# Side-chain changes in a minibinder against EthD

The target was the ethyl tert-butyl ether degradation protein EthD from Stenotrophomonas chelatiphaga.

Target sequence: MLVSYAGRLGDRFDREYYMTRHIPMVEEAWMPLGLQSTDVLFSANGDQEIAAVCLCKFKTEGAMHAALSAPETVAIMSDIERFTDIAPTRRILAGP

Starting binder sequence: NNERPVSLRTFRSLLALLAPVLSSMAREIRRNDTPEGRAEYRYVRAIFEFVLSAYRRARARARAAGEPTD

Predicted structure:
Amino acid sequence: MLVSYAGRLGDRFDREYYMTRHIPMVEEAWMPLGLQSTDVLFSANGDQEIAAVCLCKFKTEGAMHAALSAPETVAIMSDIERFTDIAPTRRILAGP
Amino acid sequence: NNERPVSLRTFRSLLALLAPVLSSMAREIRRNDTPEGRAEYRYVRAIFEFVLSAYRRARARARAAGEPTD
């Protein structure tokens, strides 16, 4: 699953909170549900239209769908406003 | 920043997953050209270029450090 935040340099995106608070929250909630890894990329310059991307790898597509429907996910989605005003976009990428 | 390093293999895998998505979207636009389809294509292409740019920087850093790049 690829999570992206469409935005430009100057849009509010608290990178420190994301890496030290939000990502650990996601891992704690979703690793028991089959999340295997998270990989995060941030914008390097002001001409990019993407502020951040997270690659969330799950053991199976079924595990990913279960995690997205889990009660723990409510807290994850409610936490987004603490680091950004950008709405995330999810994209499911099939295959390794 | 405070991100964990992304491996060159992970970058290549992500680019390999995104490339066929772009090709499929381009085919759909040729078959049924809509503003919505073009907007989605531009968005996924923006993600692809973002990842490619990050990959090139990571590869350049690895080469400068004398690390393997394959």

All structures and effects on binding given here were computed by a predictive model, not measured.

## Design 1

With p.Asn1Phe/p.Phe11Glu/p.Phe50Tyr, predicted affinity fell far below that of the starting binder, which remained the reference. No reliable binding arrangement emerged. In the reference, terminal Asn1 only grazed the target, Phe11 in helix 1 rested on target Leu41, and Phe50 in helix 2 nestled among target Leu41, Phe42, Ser43, Gln48, Ile50 and Val53. A new charge or hydroxyl could be costly against this largely nonpolar surface.

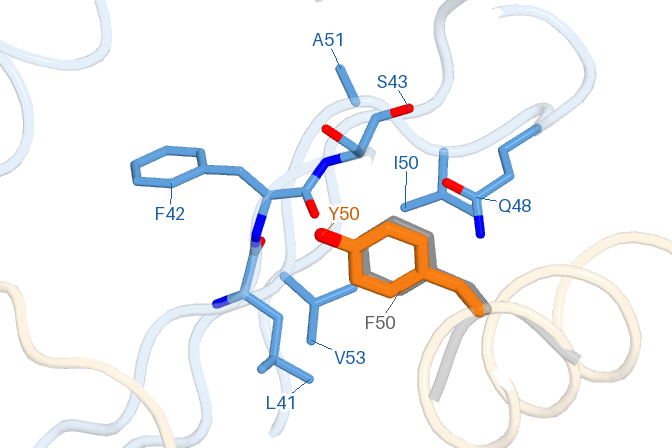
The change p.Phe50Tyr, laid onto the earlier pose near target Leu41, Phe42 and Ile50, with the old side chain gray, the new one orange and target residues blue. In every panel, a dashed line is a polar contact in that particular model; a bond that most other predictions lack is treated as absent in the text.

## Design 2

The helix 1 changes p.Leu18Lys/p.Met25Val were predicted to be tolerated, with no clear gain, and were not kept. Lys18 gave up the leucine's contact with target Leu93, while Val25, like the methionine, only brushed target Arg91. New packing of binder Pro20 on target Pro96 and binder Glu40 on target Arg91 may have compensated.

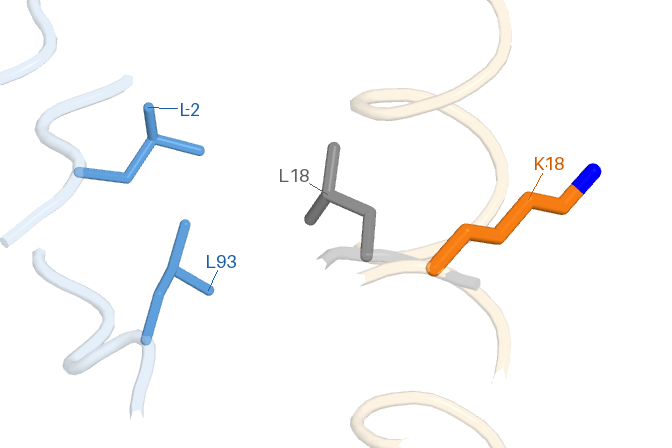
The change p.Leu18Lys with target Leu2 and Leu93.

## Design 3

Predicted affinity was lower for p.Arg4His/p.Ile47Val, and the reference stood. Arg4, in the N-terminal loop, had formed a salt bridge with target Glu27 and a hydrogen bond to target Thr38; the shorter, mostly neutral histidine lay against target Met19 instead. In helix 2, valine barely reached target Ser4 and Ile50, which Ile47 had covered. Either loss of reach could explain the decline.

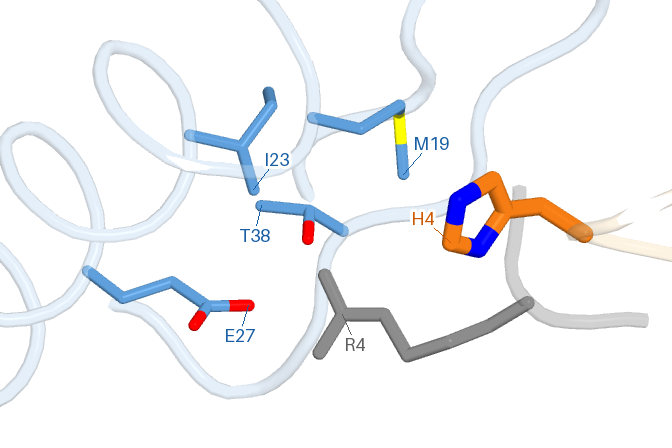
The change p.Arg4His with target Met19, Glu27 and Thr38.

## Design 4

The pair p.Arg4Tyr/p.Phe50Trp was predicted to be severely damaging and was discarded. The model could not place the binder with confidence. Tyrosine lacked the charge that had paired Arg4 with target Glu27, and tryptophan may have been too large for the site beside target Leu41 and Ile50.

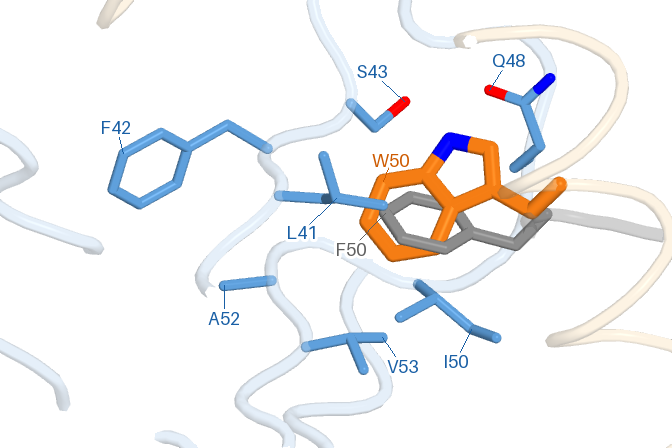
The change p.Phe50Trp with target Leu41, Phe42, Ile50 and Val53.

## Design 5

For p.Tyr43Phe/p.Phe50Tyr, predicted affinity dropped steeply, leaving no dependable pose and the same reference. In effect, a hydroxyl moved along helix 2: it left position 43, where it had hydrogen-bonded to target Ser4, and entered the mainly nonpolar surroundings of position 50. The recurrence of Tyr50 from design 1 cast suspicion on it without isolating it.

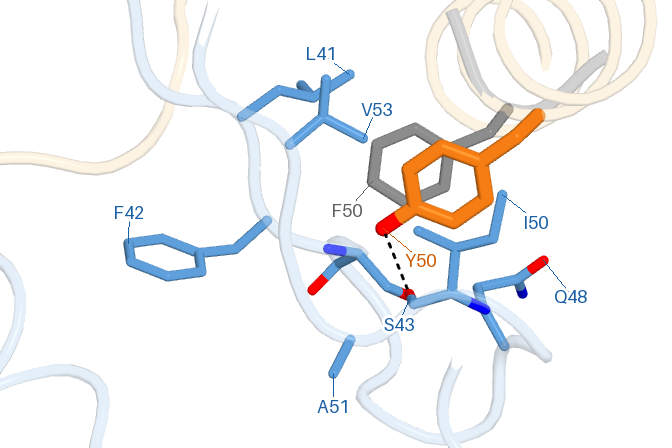
The change p.Phe50Tyr with target Leu41, Gln48, Ile50 and Val53.

## Design 6

The combination p.Arg4Lys/p.Val6Ile/p.Leu18His was predicted to diminish binding and was set aside. Ile6, in the N-terminal loop, kept the valine's contacts with target Asp39 and Leu41, and His18 still met target Leu93. Lys4, however, lost the bonds to target Glu27 and Thr38, suggesting that positive charge alone could not replace arginine's longer reach and branched hydrogen-bonding group.

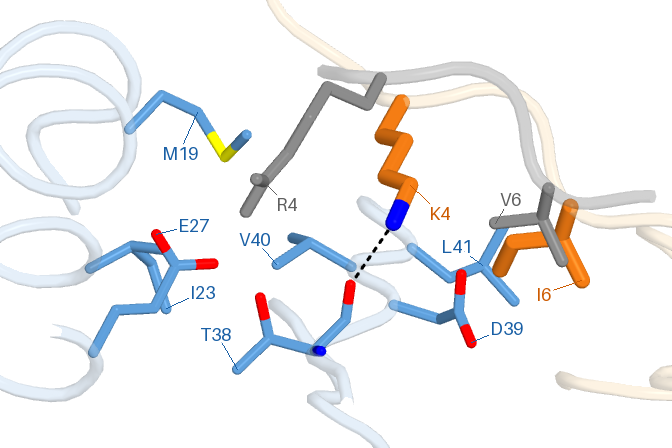
The changes p.Val6Ile and p.Arg4Lys with target Glu27, Thr38, Asp39 and Leu41.

## Design 7

Predicted affinity rose with p.Leu17Met/p.Tyr43His, and this design became the reference. Leu17 in helix 1 had touched target Leu93 and Gly95; the longer, flexible methionine extended to target Leu55, Ala94 and Pro96 as well. His43 only skimmed target Ser4, Ala6 and Thr89, losing the tyrosine's hydrogen bond. The contacts pointed to Met17 as the source of the gain, although neither change was tested alone.

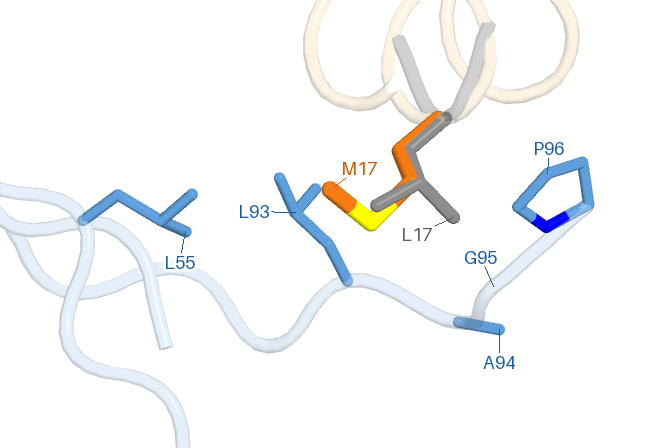
The change p.Leu17Met with target Leu55 and Leu93 through Pro96.

## Design 8

Against the new reference, p.Val6Ile/p.Met17Gln/p.Arg57Tyr gave much lower predicted affinity and was dropped. Glutamine, close to methionine in length but polar, kept only target Leu93 from the broad nonpolar patch. Tyr57 in helix 2 lost the salt bridge that the arginine made with target Asp47 in this reference. These losses probably outweighed the added contact between Ile6 and target Asp39.

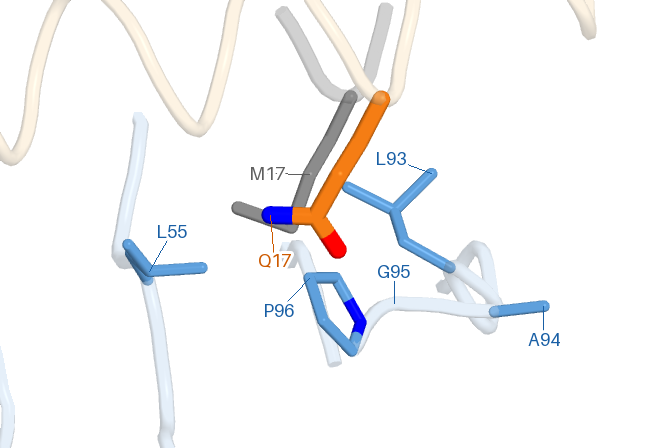
The change p.Met17Gln with target Leu55, Leu93 and Pro96.

## Design 9

A large fall in predicted affinity followed p.Ala46Leu/p.Phe50Trp, so neither change was retained. No convincing complex was found. Ala46 had sat against target Glu49 and Ile50, one helical turn from binder Phe50, and enlarging both side chains plausibly held helix 2 away from the target.

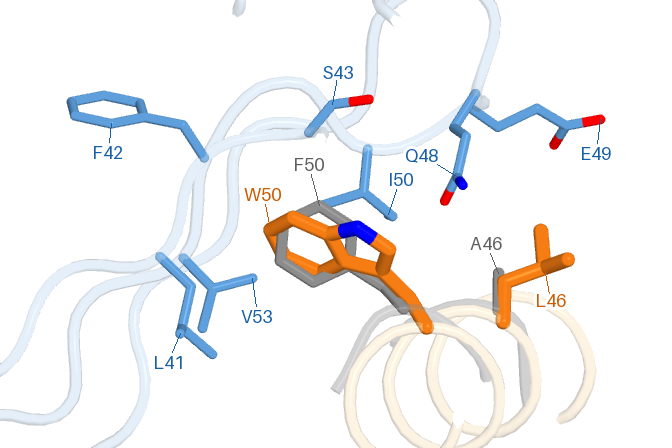
The changes p.Phe50Trp and p.Ala46Leu with target Leu41, Glu49 and Ile50.

## Design 10

In the predictions, p.Val6Ala/p.Ala46Leu/p.Ser53Asn scored far below the reference, which stayed in place. The small Ala6 hardly reached target Leu41, and Asn53 in helix 2 lost a faint contact with target Asp47. Leu46 still met target Glu49 and Ile50, but binder Ala54 came away from target Leu41 and binder Leu14 traded target Leu2 for Leu55. The extra bulk may have shifted the helices.

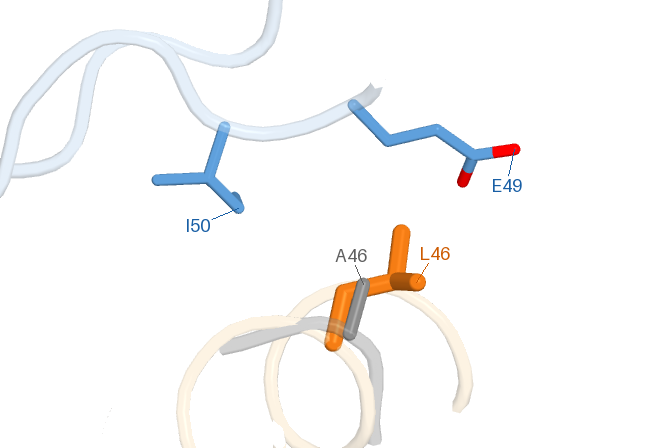
The change p.Ala46Leu with target Glu49 and Ile50.

## Design 11

The set p.Arg4Lys/p.Met17Pro/p.Phe50Asp was predicted to diminish binding greatly and was not adopted. Its placement on the target was uncertain. Arg4 made only light contacts in this reference, so the other changes seemed likelier causes: proline could disrupt helix 1, and aspartate put a short, charged group where an aromatic ring had covered target Leu41, Ile50 and Val53.

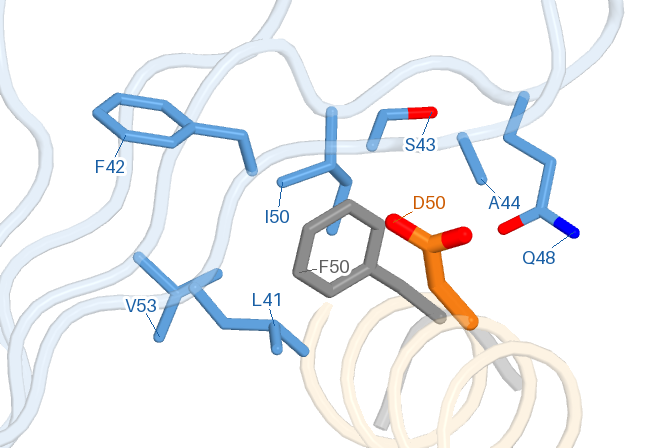
The change p.Phe50Asp with target Leu41, Phe42, Ile50 and Val53.

## Design 12

Together, p.Asn2Leu/p.Pro20Arg/p.Asn32His were predicted to boost binding, and all were carried into a new reference. Near the N-terminus, binder Leu2 leaned on target Glu16, whereas the asparagine had met target Met19. Arg20 in helix 1 lightly touched target Ala94 through Pro96, and loop residue 32 stayed clear of the target. Binder Val51 also gained contact with target Leu41. These modest shifts did not single out a cause.

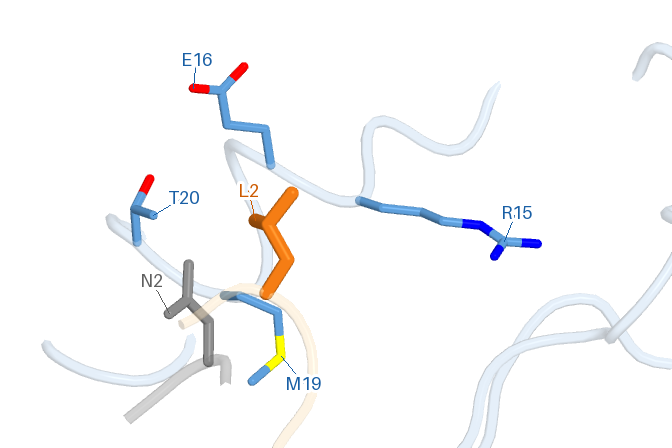
The change p.Asn2Leu with target Arg15, Glu16, Met19 and Thr20.

## Design 13

Predicted affinity was essentially unchanged by p.Glu36Ala/p.Phe48Tyr/p.Arg59Tyr, and the reference was kept. None of these helix 2 positions held a lasting contact with the target before or after, which probably explained their tolerance of altered charge and polarity.

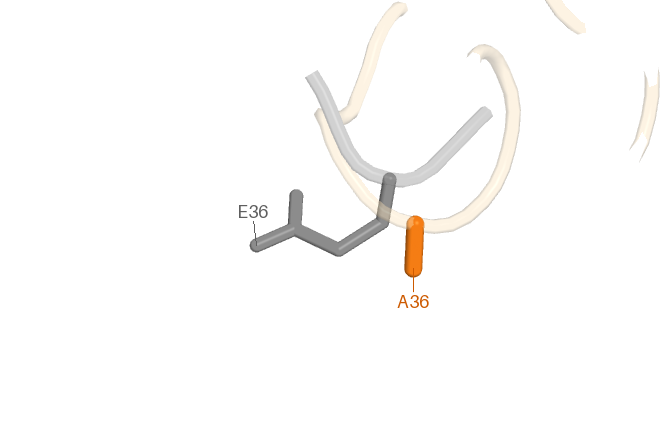
The change p.Glu36Ala, with no target residue near enough to be drawn.

## Design 14

The changes p.Leu18Ala/p.Glu40Met/p.Arg57His were predicted to be highly damaging and went no further. The model found no trustworthy pose. Leu18 and Arg57 had made only glancing contacts, whereas Glu40 in helix 2 had formed a salt bridge with target Arg91 that neutral methionine could not reproduce. That loss was a plausible cause, though alanine at position 18 might also have loosened the binder's own packing.

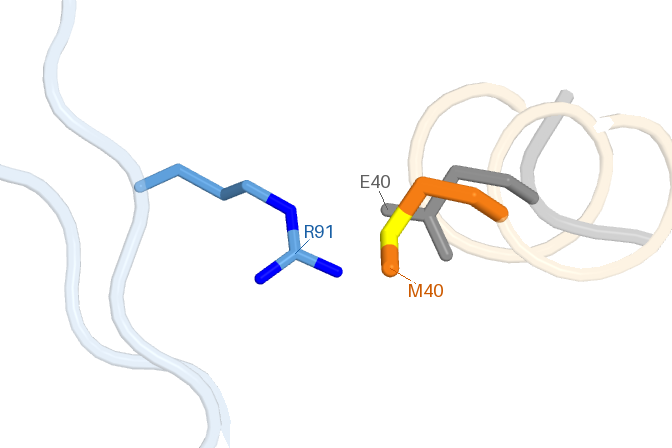
The change p.Glu40Met with target Arg91.

## Design 15

With p.Leu14Trp/p.Ala46Glu, predicted affinity was lower, and the reference held. Leu14 in helix 1 had rested on target Leu2; tryptophan instead reached target Leu55 and Cys56 and hydrogen-bonded to target Asp39. Glu46 brought a negative charge close to target Glu49, and binder Val6, Val44 and Ile47 each lost a contact. Repulsion or displacement by the large ring may have outweighed the new interactions.

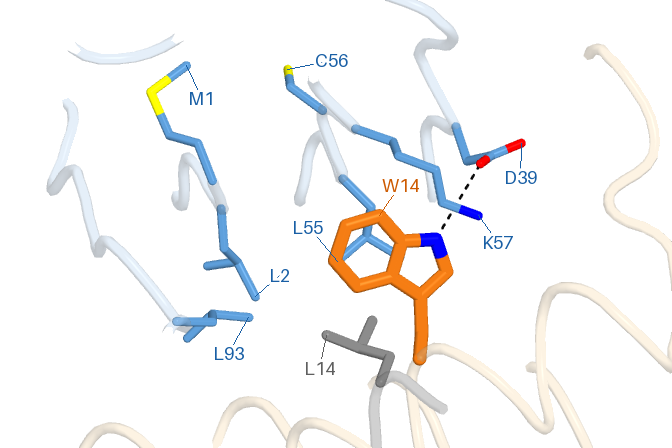
The change p.Leu14Trp with target Leu2, Asp39, Leu55 and Cys56.

## Design 16

Predicted affinity fell sharply for p.Met17Arg/p.Phe50Gln, which yielded no reliable complex and was abandoned. In this reference, Met17 lay against target Leu93, and Phe50 against a cluster including target Leu41, Ile50, Ala52 and Val53. Charged or polar replacements would probably have shed water at both sites without finding good partners.

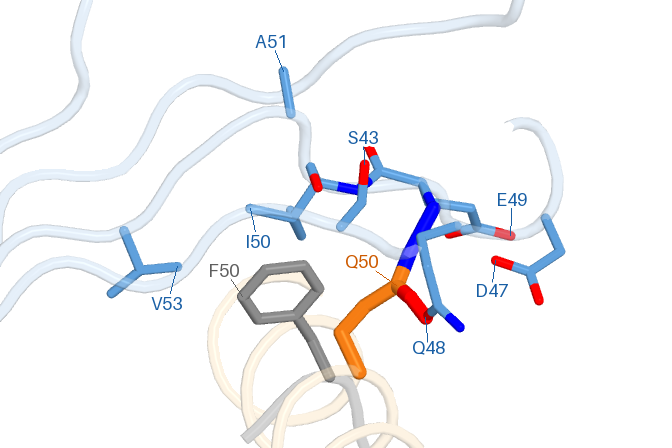
The change p.Phe50Gln with target Ser43, Gln48, Ile50 and Val53.

## Design 17

The combination p.Asn1Ser/p.Phe11Leu/p.Arg20Pro was predicted to be tolerated, about level with the reference, and did not replace it. Position 1 stayed free of the target. Leu11 preserved the contact with target Leu41, suggesting that a nonpolar side chain sufficed without an aromatic ring. Restoring Pro20 removed only faint contacts, hinting that Arg20 had contributed little in design 12.

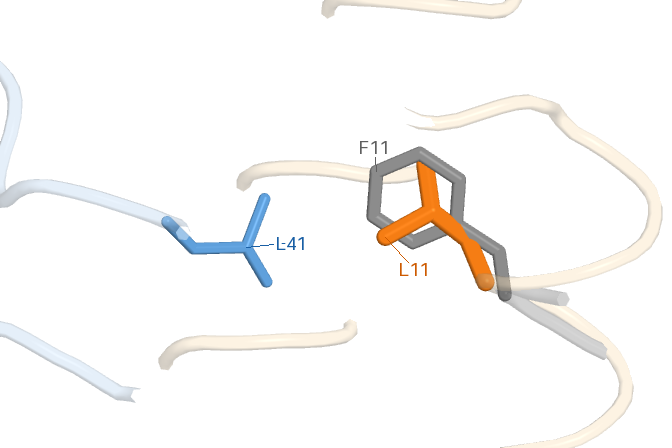
The change p.Phe11Leu with target Leu41.

## Design 18

For p.Asn1His/p.Glu40Leu/p.Ala54Glu, predicted affinity was far lower, and the changes were rejected. No well-defined pose remained. Asn1 had no stable target contact to lose, but Leu40 could not form the salt bridge with target Arg91. In helix 2, Glu54 placed a larger, charged group where alanine had fitted against target Leu41. Either of these two changes could have been responsible.

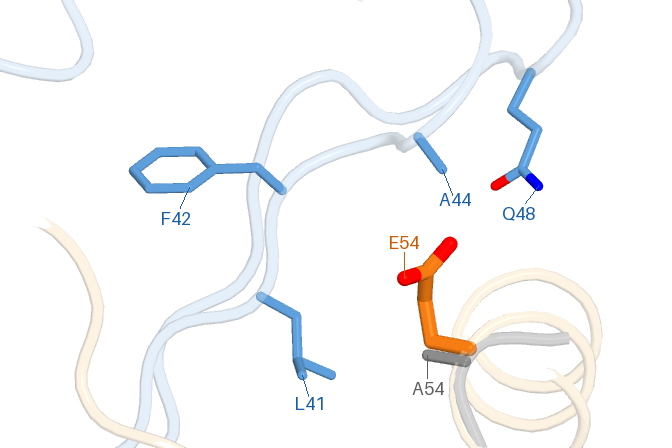
The change p.Ala54Glu with target Leu41, Phe42, Ala44 and Gln48.

## Design 19

The pair p.Leu14Glu/p.Val51Phe was predicted to be very damaging, and the reference was left unaltered. The binder could not be positioned reliably. Glutamate introduced a charge where leucine had met target Leu2, while phenylalanine in helix 2 may have crowded the space that Val51 occupied beside target Leu41.

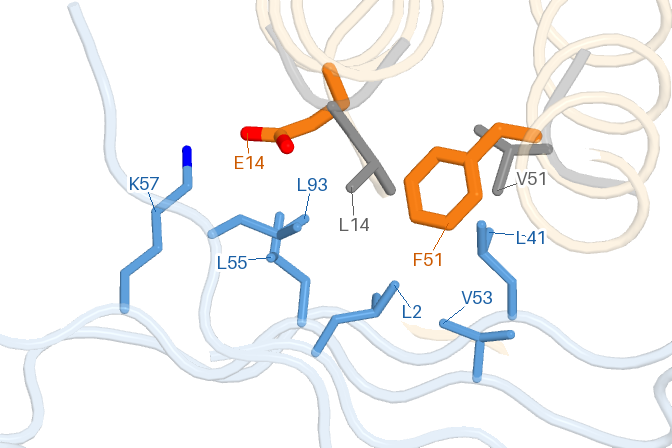
The changes p.Val51Phe and p.Leu14Glu with target Leu2, Leu41, Val53 and Leu55.

## The final design and the target's preferences

Design 12 was the best overall, carrying p.Asn2Leu/p.Leu17Met/p.Pro20Arg/p.Asn32His/p.Tyr43His. Its interface was modelled with confidence, and its predicted affinity was far higher than that of the starting binder.

Final binder sequence: NLERPVSLRTFRSLLAMLARVLSSMAREIRRHDTPEGRAEYRHVRAIFEFVLSAYRRARARARAAGEPTD

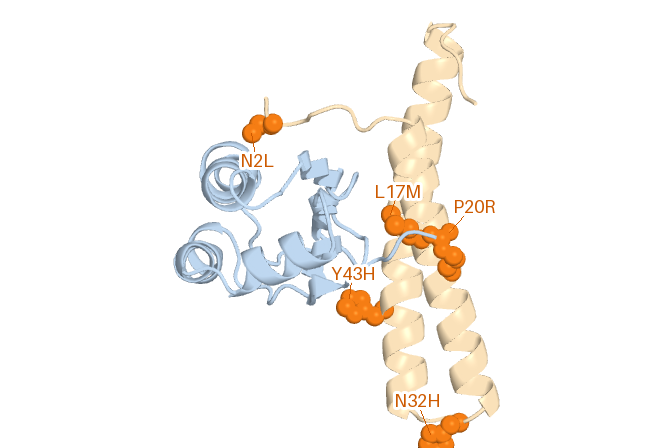
The whole final complex, with the target pale blue, the binder pale orange and side chains that differ from the start as orange spheres.

Because changes always came in groups, preferences at single positions remained inferences. The predictions favored nonpolar cover of the target's strands, centered on target Leu41, which met binder Val6, Phe11, Phe50, Val51 and Ala54. Phe50 made the broadest contact, and every design replacing it, whether with tyrosine, tryptophan, aspartate or glutamine, lost a reliable pose. Position 11 accepted leucine. Nearby, the favored binder residues were Leu14 against target Leu2, Met17 against target Leu93, Ile47 against target Ser4 and Ile50, and a small Ala46 beside target Glu49.

Around this core, the predictions favored two salt bridges, binder Arg4 with target Glu27 and binder Glu40 with target Arg91. Binder His43 also hydrogen-bonded to that arginine in the final model. Binder positions 36, 48 and 59, away from the interface, tolerated the substitutions tried. On these predictions, a binder should keep both salt bridges and avoid charge at positions 11, 14, 46, 50 and 54, polar residues or proline at 17, and added bulk at 46, 50 and 51.